User: The target is a YdhG-like domain-containing protein from Pseudomonadota: MASSAAKTVAAYLAELAPERRAVVAAVRDLVKAHLPPGYVEEMSYGMIAWNIPLARYPKTYNGQPLCYAALAAQKNAYSLYLNCVYADSERERRLREAYARAGLKLDMGKSCLRFKSLDGLLSDEVGTIIASTSVEQYIAMYEASRKG

The starting binder is a nanobody: EVQLVESGGGVVQPGGSLRLSCAASGFTIDDFHMYWYRQAAGIERELIAYINIIGYTEYVDSVKGRFTISRDNSENTMYLQMNSLRAEDTGLYYCARNDPFFVLFPRPDPKFLHWGQGTLVTVSS

Computed backbone of the complex, before any changes:
Amino acid sequence: MASSAAKTVAAYLAELAPERRAVVAAVRDLVKAHLPPGYVEEMSYGMIAWNIPLARYPKTYNGQPLCYAALAAQKNAYSLYLNCVYADSERERRLREAYARAGLKLDMGKSCLRFKSLDGLLSDEVGTIIASTSVEQYIAMYEASRKG
Amino acid sequence: EVQLVESGGGVVQPGGSLRLSCAASGFTIDDFHMYWYRQAAGIERELIAYINIIGYTEYVDSVKGRFTISRDNSENTMYLQMNSLRAEDTGLYYCARNDPFFVLFPRPDPKFLHWGQGTLVTVSS
């Protein structure tokens, strides 16, 4: 799928073929069900994003809201962008072990978790990861990374 | 080891075209946001084009409509097609990959990018 110019999540979902829309909507619901307070859903750069609003934290290096998670449909897969896993080797290790125990392939690049269907996504483990990092904790992680 | 190797630079007359390549190794190019920067003599590197993991692109106004960023995942290579070149486009052109953490947006912090060595483009009449 080509990148989207949609400005709302509803418009983005409406652009997707029905089976792909159903997958993206289900993962969006998973994220929303586990998302800590203070993150806001919006479209960012062709993706559904969950960001810290600039009103809450304006001191980003480029003037854009800090992004906690993002979700997009791609040509042959879906991508769920989970910065809190990528930045924490213990969370990454736990996720890989859970996939191995479930007998599932984990397709995780340096920046996102890729999956081809809902069956390839461990919803409970992903939900736990999404719930793991408050807005305050994520800001602290960001500030620490900037000092290093 | 992450490596980025730019090629395709050269000397061209104003109005001409060049296609730059950025060959990547040590990572899969569509797992990362990728960038083109350029550096004219005596000036800091300037972001000119960006492509994210899902194919979303952005360009600075000075190149919009003239330059096109693309990638070929089978060759693990990013491209910059440069048309209607102007003397002001002269400079070293670098590709870059984002550092993975905290950067999901088109304008990254250059301190946290992985850089290639650059390829020289000279537009002279």

Where do they meet?

Advisor: Numbering each chain sequentially, the binder's CDR1 lies against target Gly109 to Arg114, and CDR2 covers target Tyr45 to Met47, Ala72 and Gln74. CDR3 reaches the target's loop around Tyr61 and its helix from Tyr138 to Arg146. Every structure and binding outcome here is computed, not measured.

User: Binder His33 grazes target Tyr81, and binder Arg107 makes a backbone hydrogen bond with target Asn62. True or false: p.His33Gln/p.Arg107Asn would boost affinity.

Advisor: False; predicted affinity stays about level, and the start remains the incumbent, the best design so far. Gln33 has no stable contact, and Asn107 only brushes target Tyr61 and Asn62. Neither original side chain seems essential.

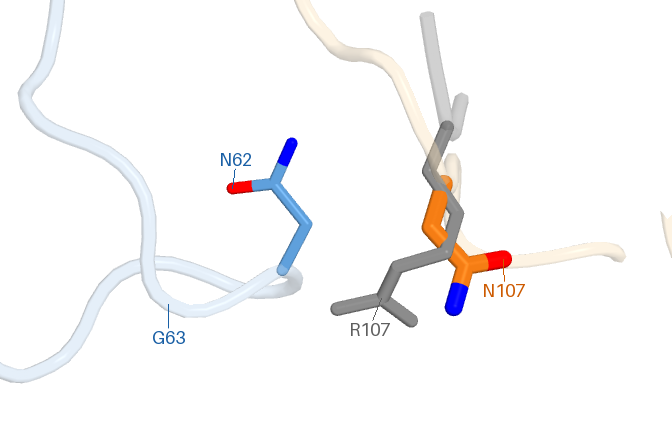
The p.Arg107Asn replacement, old side chain gray and new orange, with target Asn62 and Gly63 in blue. Here and below, any dashes link polar atoms that lie close in one sampled model; the description keeps to bonds found in a majority of the models.

User: Binder Tyr56 rests on target Ser3, Tyr45 and Gly46, and binder Phe101 on target Ala87 and Met141. Should I prioritize p.Tyr56Ser/p.Phe101Leu?

Advisor: No, deprioritize it; predicted binding falls sharply. No reliable pose emerges. Losing aromatic surface may be the cause, but either replacement could be responsible.

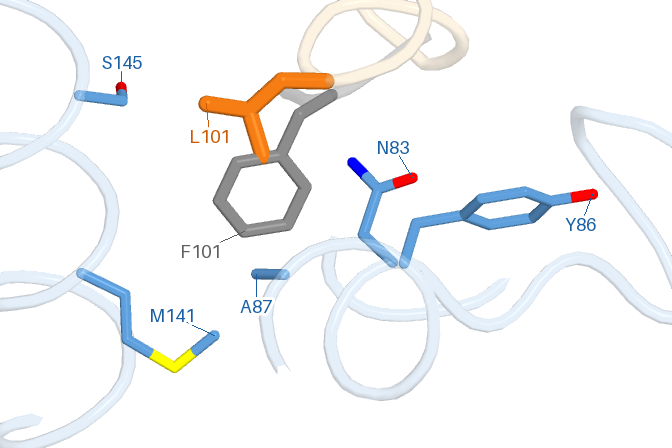
The p.Phe101Leu replacement with target Tyr86, Ala87 and Met141.

User: Binder Asp109 touches target Tyr61 and forms a salt bridge with Arg146. Following p.Phe101Asn/p.Asp109Tyr, which also removes the ring against target Ala87 and Met141, how does the binder compare with the incumbent?

Advisor: It is predicted to bind worse. Its placement is uncertain, so the lost charge pair and hydrophobic contact are only possible explanations.

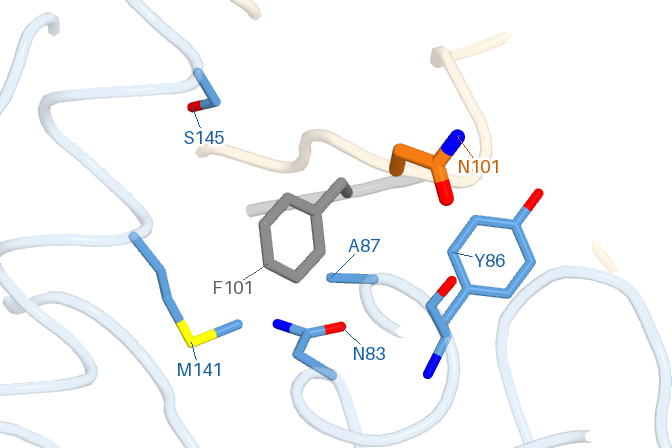
The p.Phe101Asn replacement, overlaid on the earlier pose, with target Ala87 and Met141.

User: Binder Ile54 nestles among target Gly46, Met47, Ala72 and Gln74, while binder Pro106 meets target Tyr45. Say what p.Ile54Ser/p.Pro106Met does to the interaction.

Advisor: It greatly loosens the modelled interaction, leaving no dependable pose. Serine may underfill the hollow, or losing proline may relax CDR3; this variant cannot separate the two.

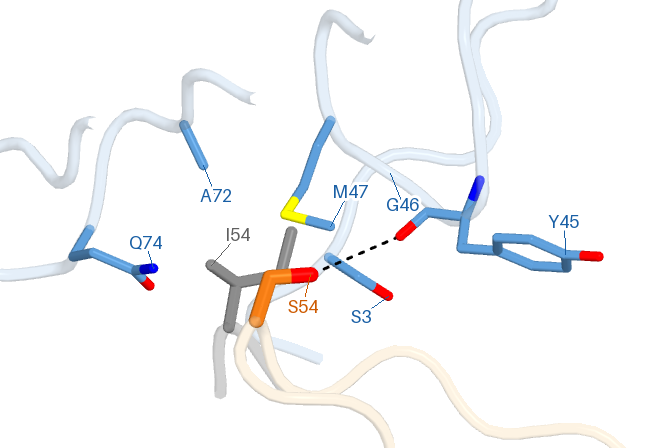
The p.Ile54Ser replacement with target Gly46, Met47, Ala72 and Gln74.

User: Binder Phe102 lies along target Tyr138, Met141, Tyr142 and Ser145. Is p.Phe102Thr likely to make the binder stickier?

Advisor: No, it is predicted to be less sticky. The pose is unresolved, but threonine is probably too small and polar to cover that helix face.

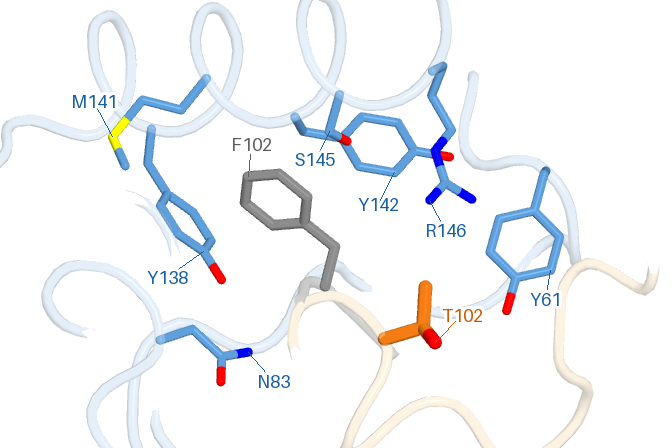
The p.Phe102Thr replacement with target Tyr138, Met141, Tyr142 and Ser145.

User: Return to binder Tyr56, on target Ser3, Tyr45 and Gly46, and binder Phe101, on target Ala87 and Met141. True or false: p.Tyr56His/p.Phe101Ile would boost affinity.

Advisor: False; computed affinity is about the same, so the incumbent stays. His56 touches target Tyr45 and hydrogen-bonds to Ser3, while Ile101 keeps target Ala87. Compared with the serine and leucine pair, this suggests that a ring at 56 matters.

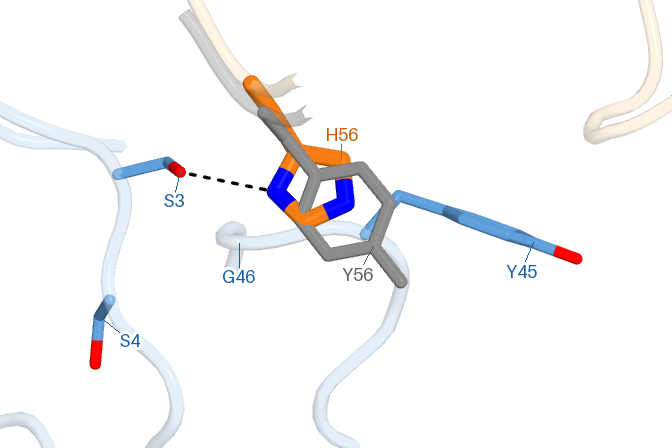
The p.Tyr56His replacement with target Ser3, Tyr45 and Gly46.

User: Binder Pro100 sits against target Tyr86 and Lys110. Should I prioritize p.Pro100Asp?

Advisor: Yes, prioritize it; predicted binding rises greatly, and this becomes the incumbent. Asp100 forms a salt bridge with target Arg146. Nearby, binder Leu104 trades target Cys67 for Thr60 and a backbone hydrogen bond with Tyr61. The charge pair probably helps, perhaps along with a freer backbone.

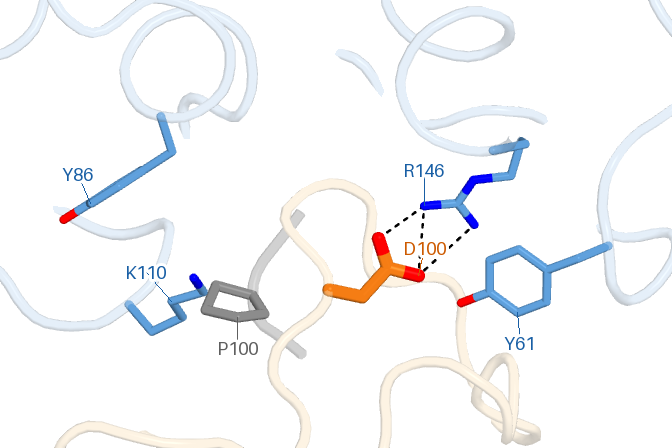
The p.Pro100Asp replacement with target Tyr86, Lys110 and Arg146.

User: Binder Ile54 now contacts target Met47, Ala72 and Gln74. Following p.Ile54Leu, how does binding compare with the incumbent's?

Advisor: It is predicted to be far worse. Leu54 touches target Ser3, Gly46, Met47 and Ala72 but misses Gln74, and binder Leu104 loses target Thr60 and Tyr61. Leucine and isoleucine are the same size, so the site appears sensitive to where the side chain branches.

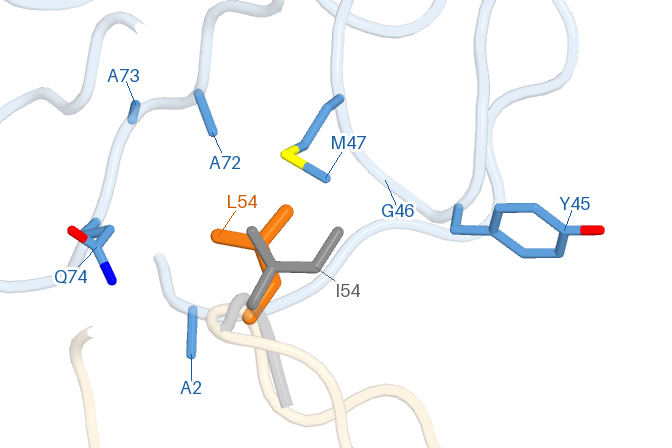
The p.Ile54Leu replacement, old binder overlaid on the new pose, with target Met47, Ala72 and Gln74.

User: Binder Phe105 leans on target Tyr45 with a backbone hydrogen bond, and binder Arg107 has its backbone bond with target Asn62. Say what p.Phe105Gly/p.Arg107Leu does.

Advisor: It tightens the modelled interaction, and both replacements join the incumbent. Gly105 only skims target Tyr45 and Gln64. Leu107 rests against target Asn62, with backbone hydrogen bonds to it and Tyr61, while binder Phe101 gains target Tyr81, Asn83 and Ser111. CDR3 may settle more comfortably, though neither replacement can take sole credit.

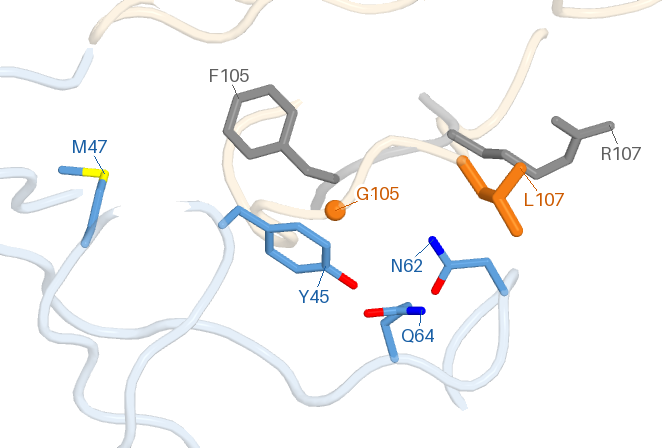
The p.Phe105Gly/p.Arg107Leu replacements with target Tyr45, Asn62 and Gln64.

User: Binder His33, in CDR1, still just grazes target Tyr81. Is p.His33Glu likely to make the binder stickier?

Advisor: Yes, it is predicted to be stickier, and Glu33 is carried forward. It also only grazes Tyr81, so its direct contacts do not explain the gain. Elsewhere, binder Asn98 and Asp100 gain backbone hydrogen bonds with target Lys110, while binder Phe101 loses target Tyr81 and Asn83.

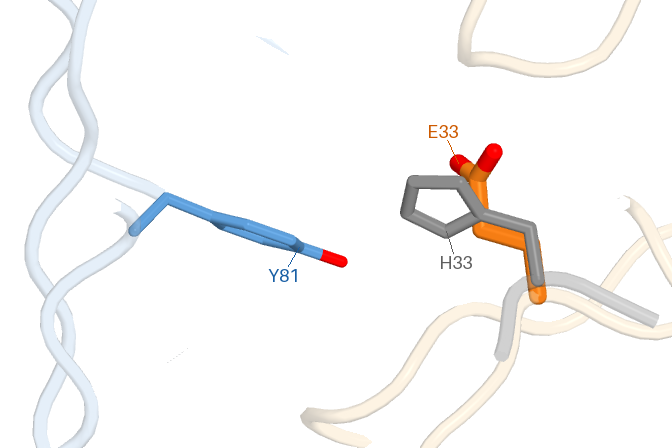
The p.His33Glu replacement with target Tyr81.

User: Binder Leu107 holds target Asn62 through packing and a backbone hydrogen bond. True or false: p.Leu107Glu would boost affinity.

Advisor: False; predicted affinity goes down. Glu107 leaves target Asn62 for Tyr61 and a salt bridge with Arg146. In the incumbent, binder Asp100 and Asp109 already pair with that arginine, so another acid may add too little to repay the lost loop contact.

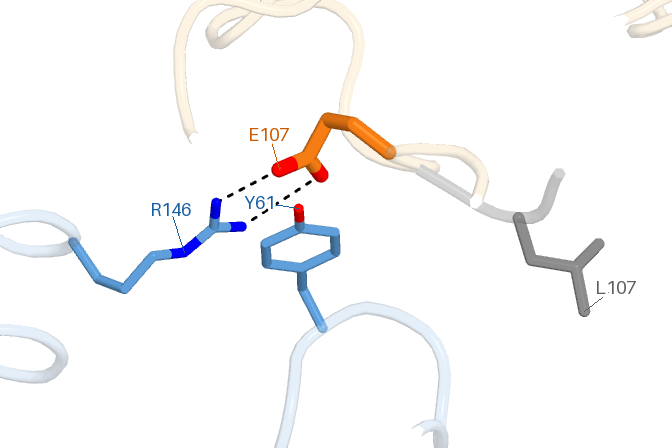
The p.Leu107Glu replacement, old binder overlaid on the new pose, with target Tyr61 and Arg146.

User: Binder Asn52, in CDR2, hydrogen-bonds to the backbone of target Tyr45. Should I prioritize p.Asn52Val?

Advisor: No, deprioritize it; computed binding falls steeply. Val52 finds no lasting contact, and binder Ile53 loses its backbone bond with target Gln74. Valine's side chain cannot hydrogen-bond, which probably unseats CDR2 despite new contacts elsewhere with target Lys110.

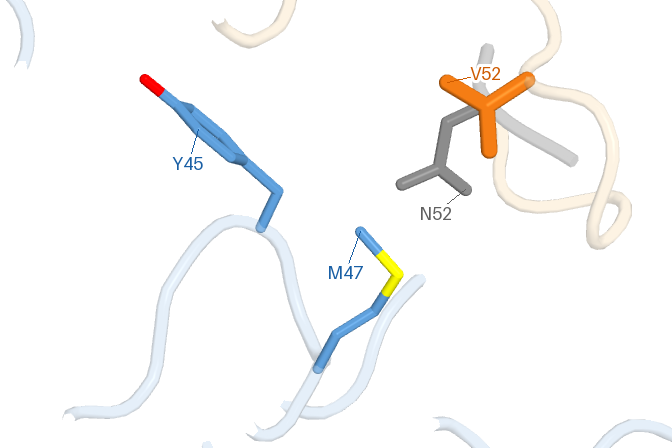
The p.Asn52Val replacement with target Tyr45 and Met47.

User: Binder Asp30, in CDR1, scarcely reaches target Arg114. Following p.Asp30Ile, how does the binder compare?

Advisor: It is expected to bind comparably, and the incumbent stays. Ile30 makes the same marginal contact, suggesting that this edge position contributes little.

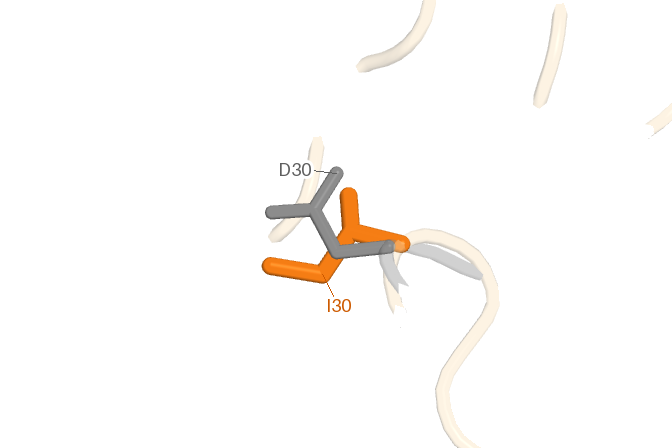
The p.Asp30Ile replacement, with no target residue near enough to draw.

User: Binder Tyr56 covers target Tyr45 and Gly46, and binder Phe102 covers target Tyr138, Met141, Tyr142 and Ser145. Say what p.Tyr56Ile/p.Phe102Met does.

Advisor: It greatly loosens the predicted interaction. Ile56 makes only glancing contact, and binder Ile54 loses target Met47 and Ala72. Met102 keeps most of the helix contacts, adding target Tyr86 and a backbone hydrogen bond with Cys67. A disturbed CDR2 is a plausible cause, though either missing ring could matter.

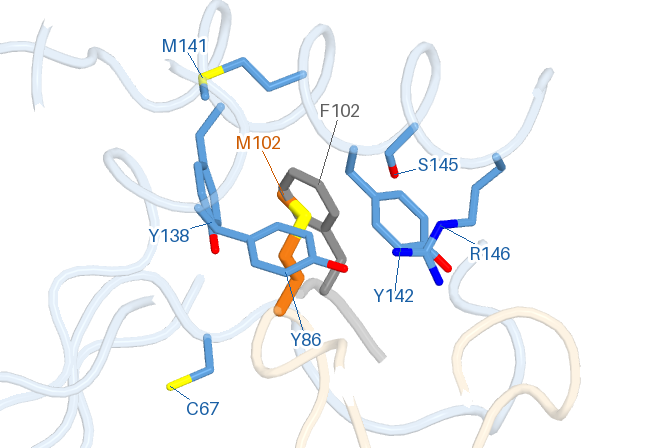
The p.Phe102Met replacement with target Cys67, Tyr86, Tyr138, Met141 and Tyr142.

User: Binder Ile54 sits among target Gly46, Met47, Ala72 and Gln74. Is p.Ile54Glu likely to make the binder stickier?

Advisor: No, it is predicted to be far less sticky. Glu54 keeps target Gln74 and hydrogen-bonds to Ser79, but loses Gly46, Met47 and Ala72. A charge probably suits this largely nonpolar hollow poorly.

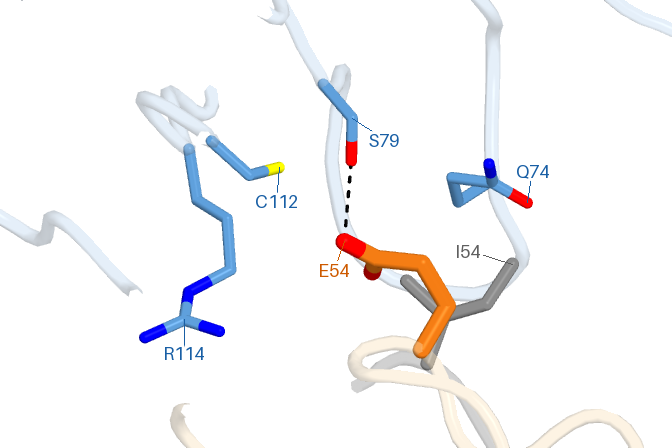
The p.Ile54Glu replacement, old binder overlaid on the new pose, with target Gln74 and Ser79.

User: Which design ranks highest overall?

Advisor: The one carrying p.His33Glu/p.Pro100Asp/p.Phe105Gly/p.Arg107Leu. It has a confidently modelled interface and is predicted to bind far better than the start.

Its sequence is: EVQLVESGGGVVQPGGSLRLSCAASGFTIDDFEMYWYRQAAGIERELIAYINIIGYTEYVDSVKGRFTISRDNSENTMYLQMNSLRAEDTGLYYCARNDDFFVLGPLPDPKFLHWGQGTLVTVSS

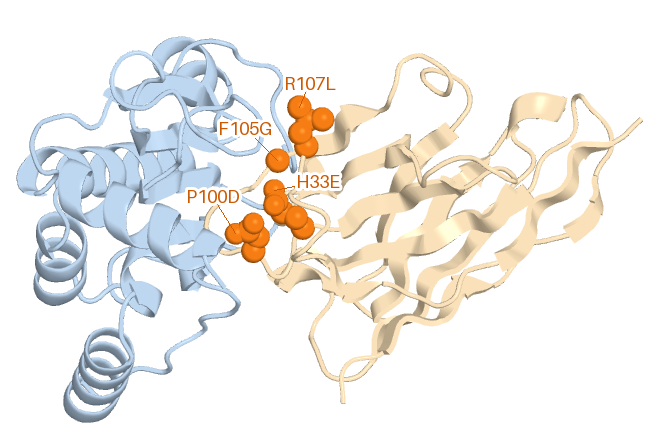
The final complex, target pale blue and binder pale orange, with side chains that differ from the start as orange spheres.

User: What does this target want from a binder?

Advisor: The predictions favor a closely fitted CDR2: Asn52 bonding to the backbone of target Tyr45, Ile54 against target Met47 and Ala72, and probably a ring at 56. In CDR3, they favor Phe102 on the target helix and Asp100 joining Asp109 at target Arg146. Binder Gly105 and Leu107 are favored as a pair, and Glu33 for reasons that remain unclear. Binder position 101 may need to stay hydrophobic, while 30 seems tolerant.

They argue against removing the binder's hydrogen bond at 52, changing shape or adding charge at 54, putting a small polar residue at 102, or placing an acid at 107, even when it gains a salt bridge.